# Shaping a nanobody against a Mucilaginibacter repressor

The target is a transcriptional repressor from Mucilaginibacter, or possibly one domain of it: MNYQTQIHRASKSRLTEKQKEYNRVNDLIVEFINTLTDTKDAEFLWLEITKKGYKMSITSFYSRLKKLVEAGLIIKIHVANNKFVYKSTLY

The starting nanobody, numbered sequentially rather than by an antibody scheme: QLQLVESGGGLVQAGGSLRLSCTASGRASLMGWFRQGPGKEREFVALINLRIGKTYYADSVKGRFTISRDNAKNTLYLQMNSLKSEDTAVYYCAASRSPGEFTEETLYWGKGTRVTVSS

This is the structural model for those sequences.
């Protein structure tokens, strides 16, 4: 199940083109995280997504990660001190 | 209200083994263990995704600790092998009803069980 499918099921409303693009980028983020066999912090993930051509502020990226965690598509773990890492739900 | 009760802590010699148990009063999506050593912050040890059975470990315990569960008894286990003095801590069982959140603010916590590893 991907982010776009989960959001569409919940809203039952038509999606704008802006919302479809937002969801598509979130799906790409999940797909990238699903290629990782270990955990990474948000800065690492943000830099890798930026390298792939998806430019956004770190603040916007944190907002997307929050929504993906809330949707259950990735797992956020508090590992120690004020350090958080993210992992795939598949591995 | 999800309640968690740990047991199995105690005194053990370095190189020894110990198994912790945690009985849960209800359903969770994620369960796992944290620990807090003397004068240290609480830190992540291990988790299991209860829907798919996948596990994840902190680097400091990989290869020595194994998390598992018994669905019939609604009980989570932590098998701790090759114990070191650095493993001395209060071990806390933790559970989340969120499938994506394993963070202190969202977790239900047990009261903890003390593990002391002597030299």
């Amino acid at each position: 199940m991907n982010y776009q499918t989960q959001i569409h099921r919940a809203s039952k409303s038509r999606l704008t083109e802006k919302q479809k693009e937002y969801n598509r980028v979130n799906d790409l983020i999940v797909e990238f995280i699903n290629t990782l066999t270990d955990t990474k912090d948000a800065e690492f993930l943000w830099l890798e997504i930026t390298k792939k051509g998806y430019k956004m502020s770190i603040t916007s990226f944190y907002s997307r990660l929050k929504k993906l965690v809330e949707a259950g598509l990735i797992i956020k773990i508090h590992v120690a001190n004020n350090k958080f890492v993210y992992k795939s739900t598949l591995y | 209200q999800l309640q968690l009760v740990e047991s199995g802590g105690g005194l053990v010699q370095a190189g020894g083994s110990l198994r912790l148990s945690c009985t849960a009063s209800g359903r969770a999506s994620l369960m796992g263990w944290f620990r807090q050593g003397p004068g240290k912050e609480r830190e992540f040890v291990a988790l299991i995704n209860l829907r798919i059975g996948k596990t994840y470990y902190a680097d400091s315990v990989k290869g020595r600790f194994t998390i598992s569960r018994d669905n019939a008894k609604n009980t989570l286990y932590l098998q701790m092998n090759s114990l070191k003095s650095e493993d001395t801590a209060v071990y806390y069982c933790a559970a989340s009803r969120s499938p994506g959140e394993f963070t202190e603010e969202t977790l239900y916590w047990g009261k903890g069980t003390r593990v002391t590893v002597s030299s």

Every structure and binding outcome here is a computational prediction, not a measurement.

## The CDR3 loop and its surroundings

How would binding shift if the binder took on Y to K at position 56, G to N at 100 and E to T at 104? Y56 hydrogen-bonds to the target's T39 and rests against T39, I77 and K87. In the binder's CDR3 loop, G100 forms a backbone hydrogen bond with target K76, and E104 touches target H78.

Binding is predicted to weaken sharply, and the mutant finds no convincing placement. Losing either the tyrosine ring or glycine's compactness could be responsible. The starting design remains the baseline.

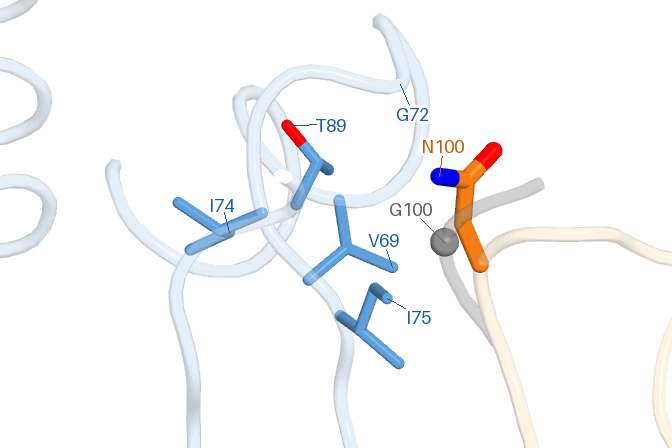
G to N at position 100, with the old residue gray, the new one orange, and target V69, G72, I74, I75 and T89 blue. Throughout, dashed lines are the polar contacts of just the one model drawn; only those that persist from model to model count as bonds in the text.

What do K to R at position 54, S to N at 98 and F to M at 102 do to the strength of the complex? K54 grazes target L90, and S98 has no steady partner. F102 lies against target I77 while its backbone hydrogen-bonds to those of K76 and H78.

They greatly weaken the predicted complex, leaving its arrangement uncertain. F102 has the most contact to lose, so its replacement is the leading suspect.

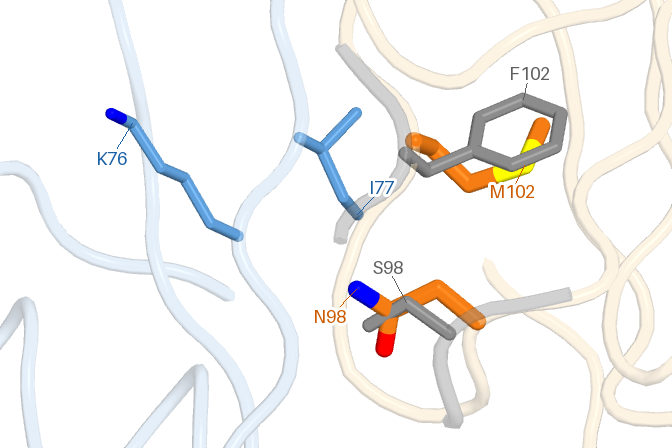
F to M at position 102 and S to N at 98, with target K76 and I77.

Should we worry that S to N at position 29 and L to I at 50 might wreck binding? These residues sit in CDR1 and CDR2, and neither consistently touches the target.

No, predicted binding stays about the same. The replacements make no steady contact either, though binder E101 loses touch with target V69. The pair is not kept.

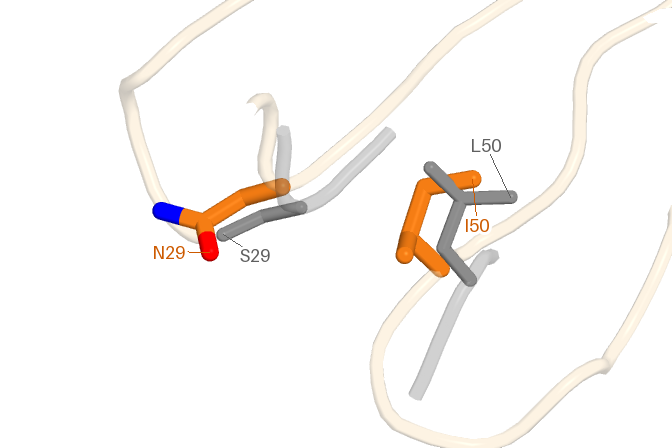
S to N at position 29 and L to I at 50, with no target residue close enough to draw.

How would binding respond to F to Q at position 102 alone? This removes the ring lying on target I77, where the binder's backbone pairs with the target's strand.

It is expected to fall steeply, and no reliable complex emerges. Glutamine offers the same backbone groups, so the side chain probably matters: a flexible, polar amide is a poor cover for a hydrophobic isoleucine.

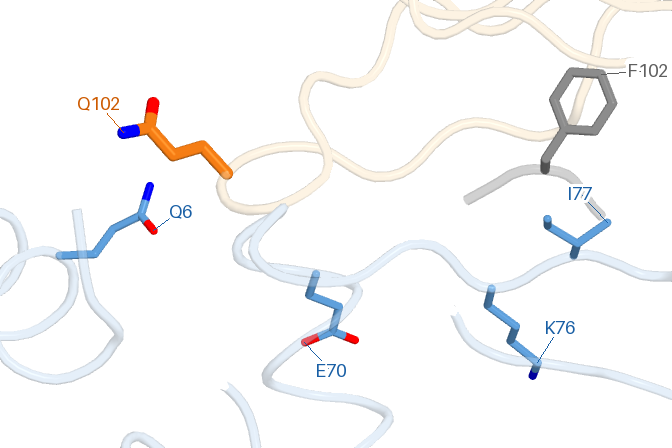
F to Q at position 102, overlaid on the baseline pose beside target Q6, E70, K76 and I77.

What does G to A at position 100 do to the complex? It adds just a methyl group to the residue that bonds with target K76's backbone.

It weakens predicted binding severely, and the binder no longer settles into a clear position. There may be no room for a side chain, or the loop may need a backbone bend that glycine adopts most easily.

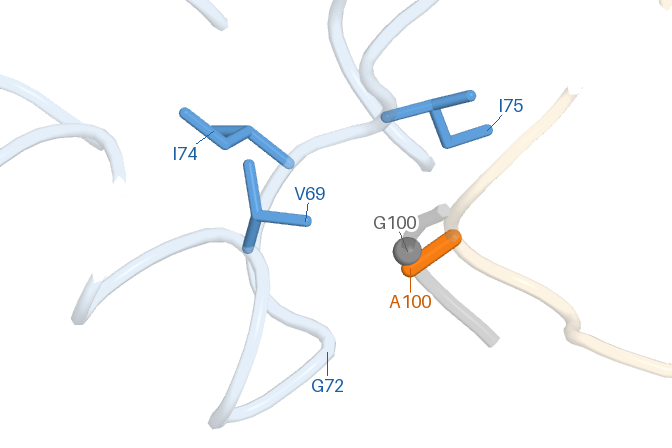
G to A at position 100, near target V69, G72, I74 and I75.

## Along the target strand from I75 to H78

Is there reason to fear G to D at position 53, E to D at 104 and T to V at 106? Of the original residues, only E104 has a steady partner, target H78.

No, binding is predicted to improve, and this mutant becomes the baseline. D104 keeps the contact with H78 and adds a hydrogen bond, perhaps because its shorter chain positions the carboxylate better. D53 and V106 make no lasting contact, but binder I52 now leans on target T89. Any of the three mutations could contribute.

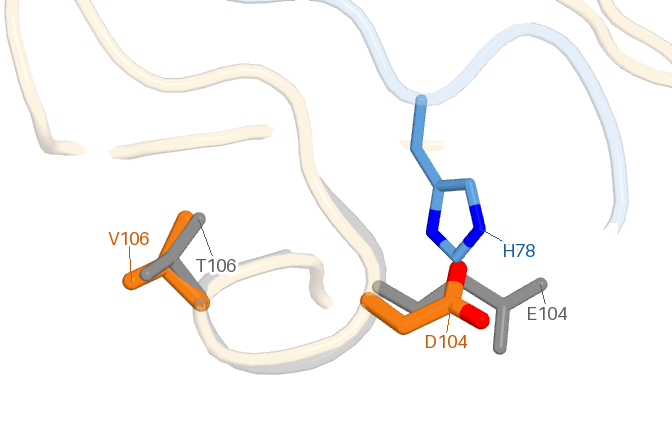
E to D at position 104 and T to V at 106, with target H78.

How would binding shift with F to W at position 102 and D to L at 104? F102 covers target I77, and D104 hydrogen-bonds to target H78.

The prediction hardly shifts, so the baseline stays. W102 preserves the backbone bonds and the I77 contact, suggesting that another aromatic ring can serve. L104 touches H78 without a hydrogen bond, and binder T103 loses its contact with that histidine. The hydrogen bond seems dispensable here, although the two mutations could be offsetting each other.

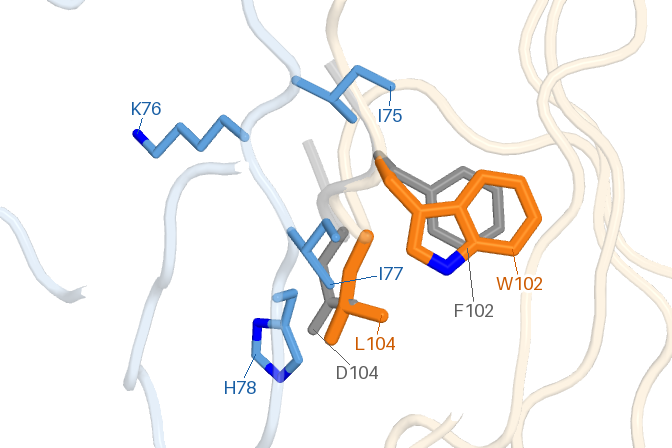
F to W at position 102 and D to L at 104, along target I75 through H78.

What do L to F at position 30 and G to W at 100 do to the complex? L30 reaches from CDR1 to target I75, while G100 pairs with the backbone of target K76.

They make modelled binding far worse, with no dependable docking arrangement. Since even alanine is poorly tolerated at 100, tryptophan could explain this alone, and we learn little about F30.

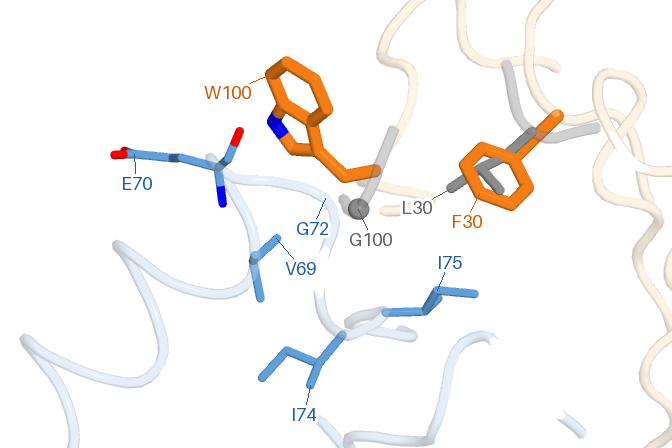
G to W at position 100 and L to F at 30, near target V69, E70, G72, I74 and I75.

Might D to Y at position 104 wreck binding? The aspartate sits against target H78 and hydrogen-bonds to it.

Yes, binding is predicted to worsen greatly, and the binder's placement becomes uncertain. Leucine is tolerated here alongside W102, so the lost charge and hydrogen bond seem an incomplete explanation. Tyrosine's large, rigid ring may simply fit badly.

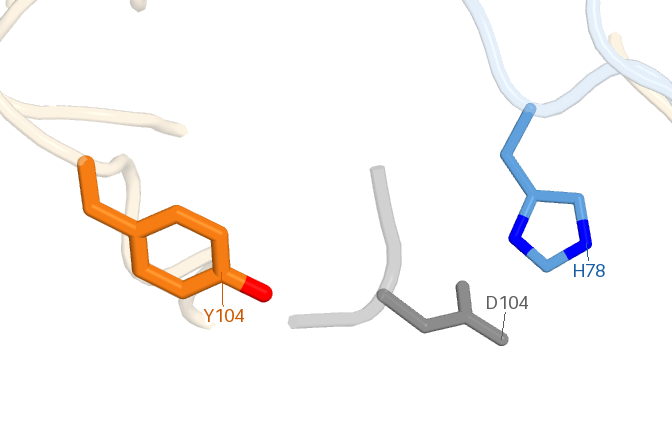
D to Y at position 104, overlaid on the baseline pose next to target H78.

How would binding change with T to A at position 103 and D to R at 104? T103 nestles among target K76, H78 and F84, and D104 also engages H78.

It is expected to drop a long way, and no trustworthy pose remains. Alanine would fill less of threonine's niche, while arginine puts a long, positive side chain where a short, negative one was. Either could do the damage.

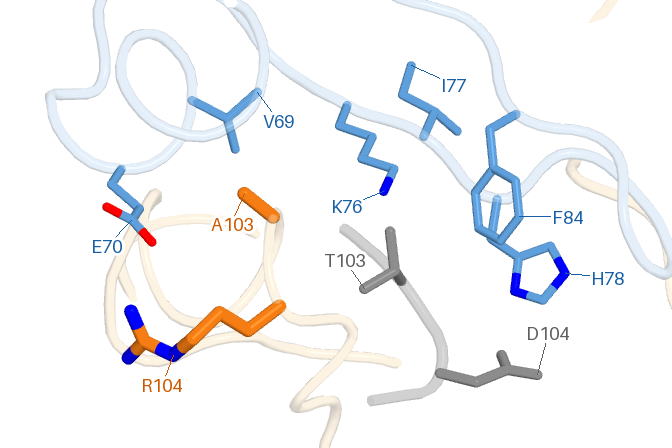
T to A at position 103 and D to R at 104, overlaid on the baseline pose near target K76, H78 and F84.

## The CDR2 flank and the patch around target I77

What do T to Y at position 55, Y to W at 56 and E to Y at 101 do to the complex? T55 brushes target Y91, Y56 contacts target T39, I77 and K87, and E101 touches target V69.

They weaken it in the prediction. W56 still meets T39 and K87 but loses the T39 hydrogen bond and the I77 contact. Y55 has no steady partner, while Y101 spreads across target V69, E70 and K76. That extra contact plausibly fails to repay what Y56 provided.

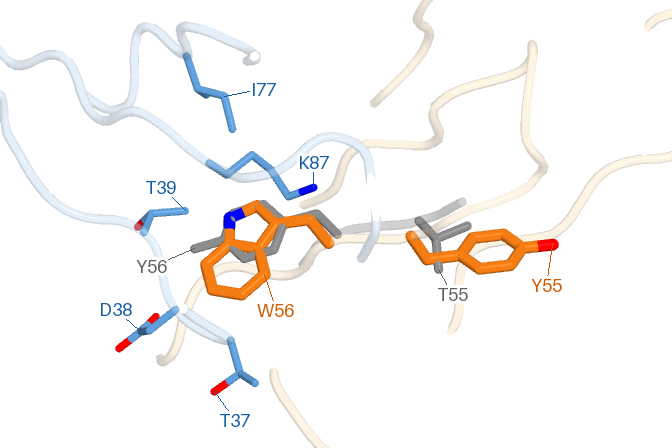
Y to W at position 56 and T to Y at 55, with target T37, D38, T39, I77 and K87.

Should L to Y at position 47 and K to Y at 54 concern us? Framework residue L47 presses on target I77, and K54 skims target T89, L90 and Y91.

Yes, computed binding is far poorer, with no well-defined complex. Binder F44, L47, Y56 and F102 all gather around I77, so a larger residue at 47 may crowd that cluster. A contribution from Y54 cannot be excluded.

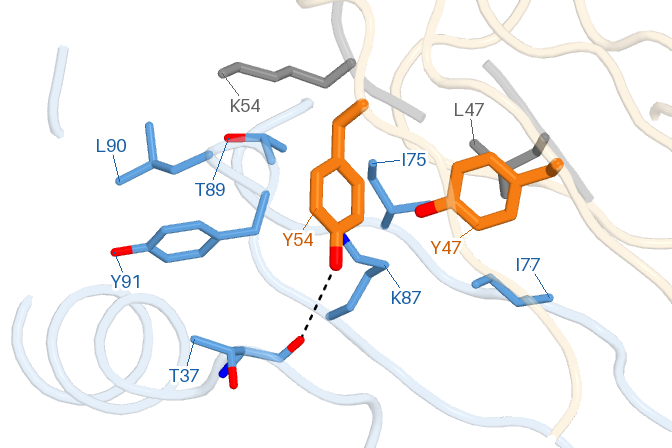
K to Y at position 54 and L to Y at 47, with target residues including I77, T89, L90 and Y91.

How would binding shift if Y to W at position 56 came with G to D at 100? The original residues hydrogen-bond to target T39 and K76, respectively.

It is predicted to weaken drastically, and the contacts can no longer be read with confidence. The earlier W56 mutant still docks, which points toward D100 and fits the apparent need for glycine.

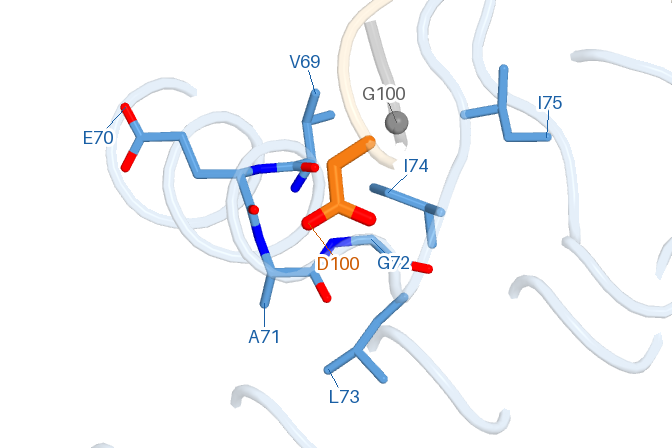
G to D at position 100, overlaid on the baseline pose beside target V69 through I75.

What do N to D at position 49 and E to A at 105 do to the complex? N49 only grazes target I75, and E105 has no regular contact.

They weaken predicted binding greatly. D49 still grazes I75 and A105 stays unengaged, but the binder shifts and its I52 loses contact with target T89. A charge beside hydrophobic I75 may be costly, though the contacts alone do not explain so large a drop.

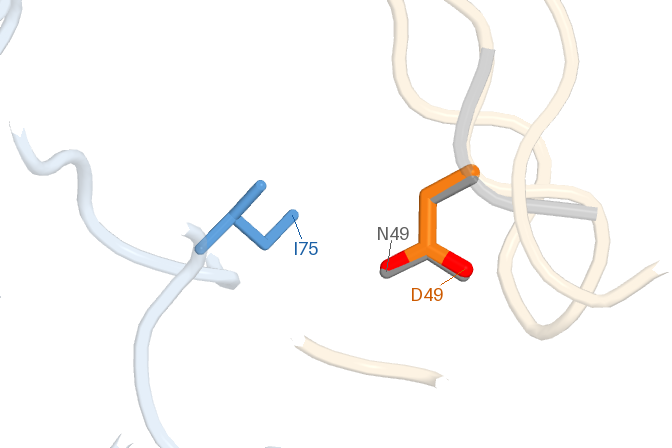
N to D at position 49, beside target I75.

Could F to N at position 102 spoil binding? Here again, the phenylalanine covers target I77 between backbone bonds to K76 and H78.

Yes, the prediction is much worse and offers no credible binding geometry. As with glutamine, a polar amide appears unable to stand in for the ring.

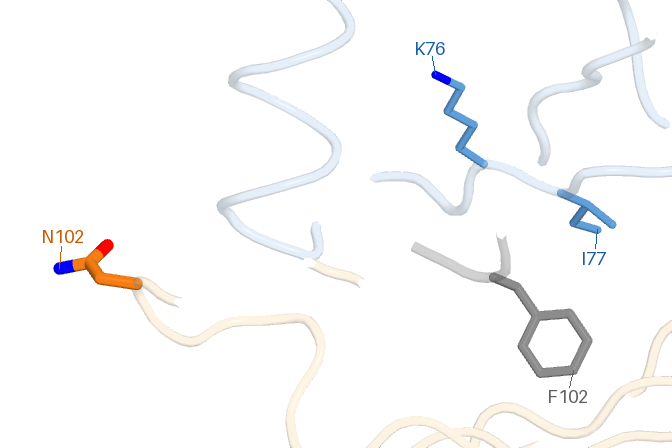
F to N at position 102, overlaid on the baseline pose with target K76 and I77.

## CDR1 and the loops across the interface

How would binding shift with S to N at position 29 by itself? This CDR1 serine has no steady contact with the target.

It is predicted to strengthen, and N29 joins the baseline. The asparagine has no steady partner either, so contacts do not explain the gain. Its earlier neutral showing comes with I50 and a different baseline, either of which might mask a benefit.

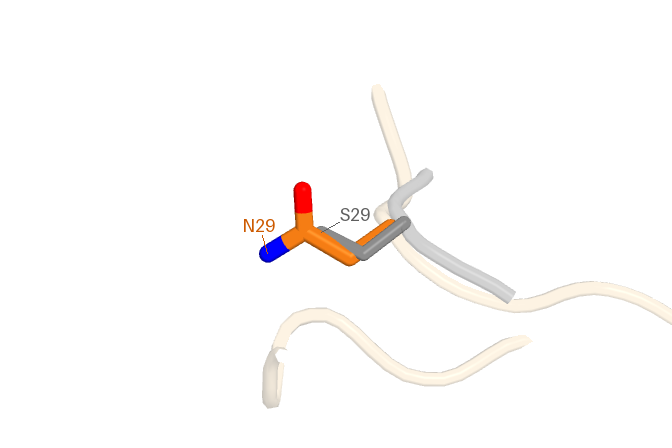
S to N at position 29, with no target residue near enough to show.

What do I to V at position 52 and E to A at 105 do to the complex? I52 rests on target T89, while E105 lacks a consistent partner.

They strengthen the modelled complex, and both are carried forward. V52 only brushes T89 and A105 makes no steady contact, so the cause is unclear. The result does suggest that D49 is the more likely culprit in the earlier mutant containing A105.

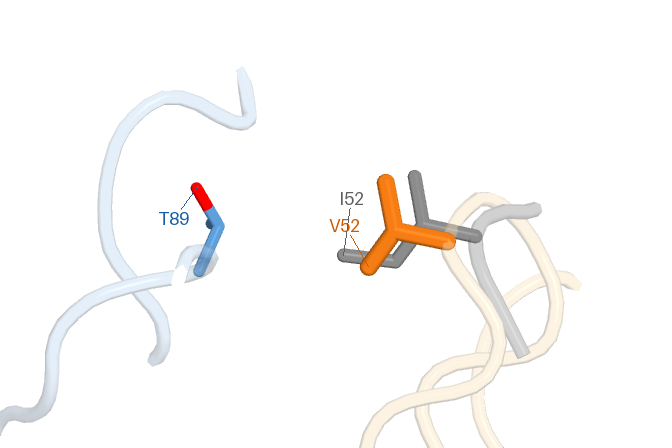
I to V at position 52, next to target T89.

Should we be nervous about N to E at position 49 and P to L at 99? N49 lightly touches target I75 and T89, and P99 sits against target G72.

Yes, binding is expected to deteriorate badly, with no clear docking position. Glutamate again puts a negative charge at 49, and losing proline may loosen the turn leading into binder G100. This mutant cannot separate the two effects.

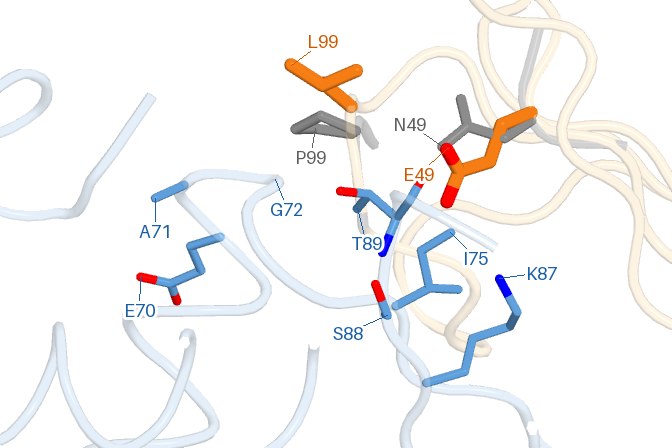
P to L at position 99 and N to E at 49, overlaid on the baseline pose near target G72, I75 and T89.

How would binding shift with N to M at position 49, K to G at 54 and F to L at 102? N49 skims target I75 and T89, K54 now lies against target L90, and F102 covers target I77.

It is predicted to weaken greatly. M49 makes fuller contact with I75 and T89, but G54 lets go of L90, and L102 loses I77 while keeping its backbone bonds. Together with the other mutants at 102, this suggests that backbone pairing needs an aromatic side chain's support, though the other two mutations may share the blame.

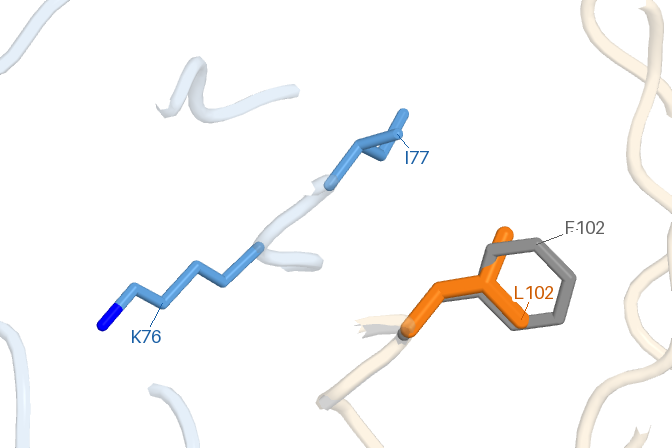
F to L at position 102, with target K76 and I77.

## The interface as a whole

The best design combines S to N at position 29, I to V at 52, G to D at 53, E to D at 104, E to A at 105 and T to V at 106. It is predicted to bind far better than the start, with a confidently modelled interface.

Its sequence is: QLQLVESGGGLVQAGGSLRLSCTASGRANLMGWFRQGPGKEREFVALINLRVDKTYYADSVKGRFTISRDNAKNTLYLQMNSLKSEDTAVYYCAASRSPGEFTDAVLYWGKGTRVTVSS

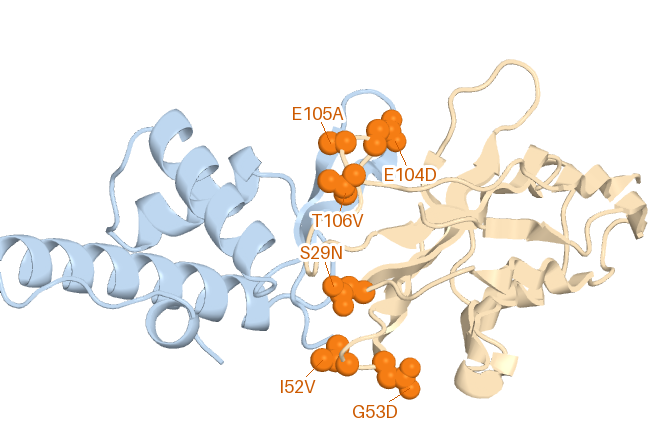
The final complex, with the target pale blue, the binder pale orange and side chains that differ from the start as orange spheres.

The predictions favor a binder that pairs its backbone with the target's strand: G100 with target K76, F102 with target K76 and H78, and F44 with target V79. Binder F44, L47, Y56 and F102 surround target I77 with hydrophobic surface. Position 100 appears to need glycine, and 102 an aromatic ring. Tyrosine suits 56, where it also hydrogen-bonds to target T39. Aspartate suits 104, although in the final model it touches target H78 without the hydrogen bond.

Binder L30, E41, K54 and P99 add contacts with target I75, N81, L90 and G72, respectively, and T103 sits among target K76, H78 and F84. None of these five is tested alone.

The predictions disfavor any side chain at 100, polar amides at 102 and tyrosine at 104. Less directly, they warn against methionine or leucine at 102, acids at 49 and extra bulk at 47. They favor preserving the central contacts and making modest changes around the edges, even at positions that scarcely touch the target.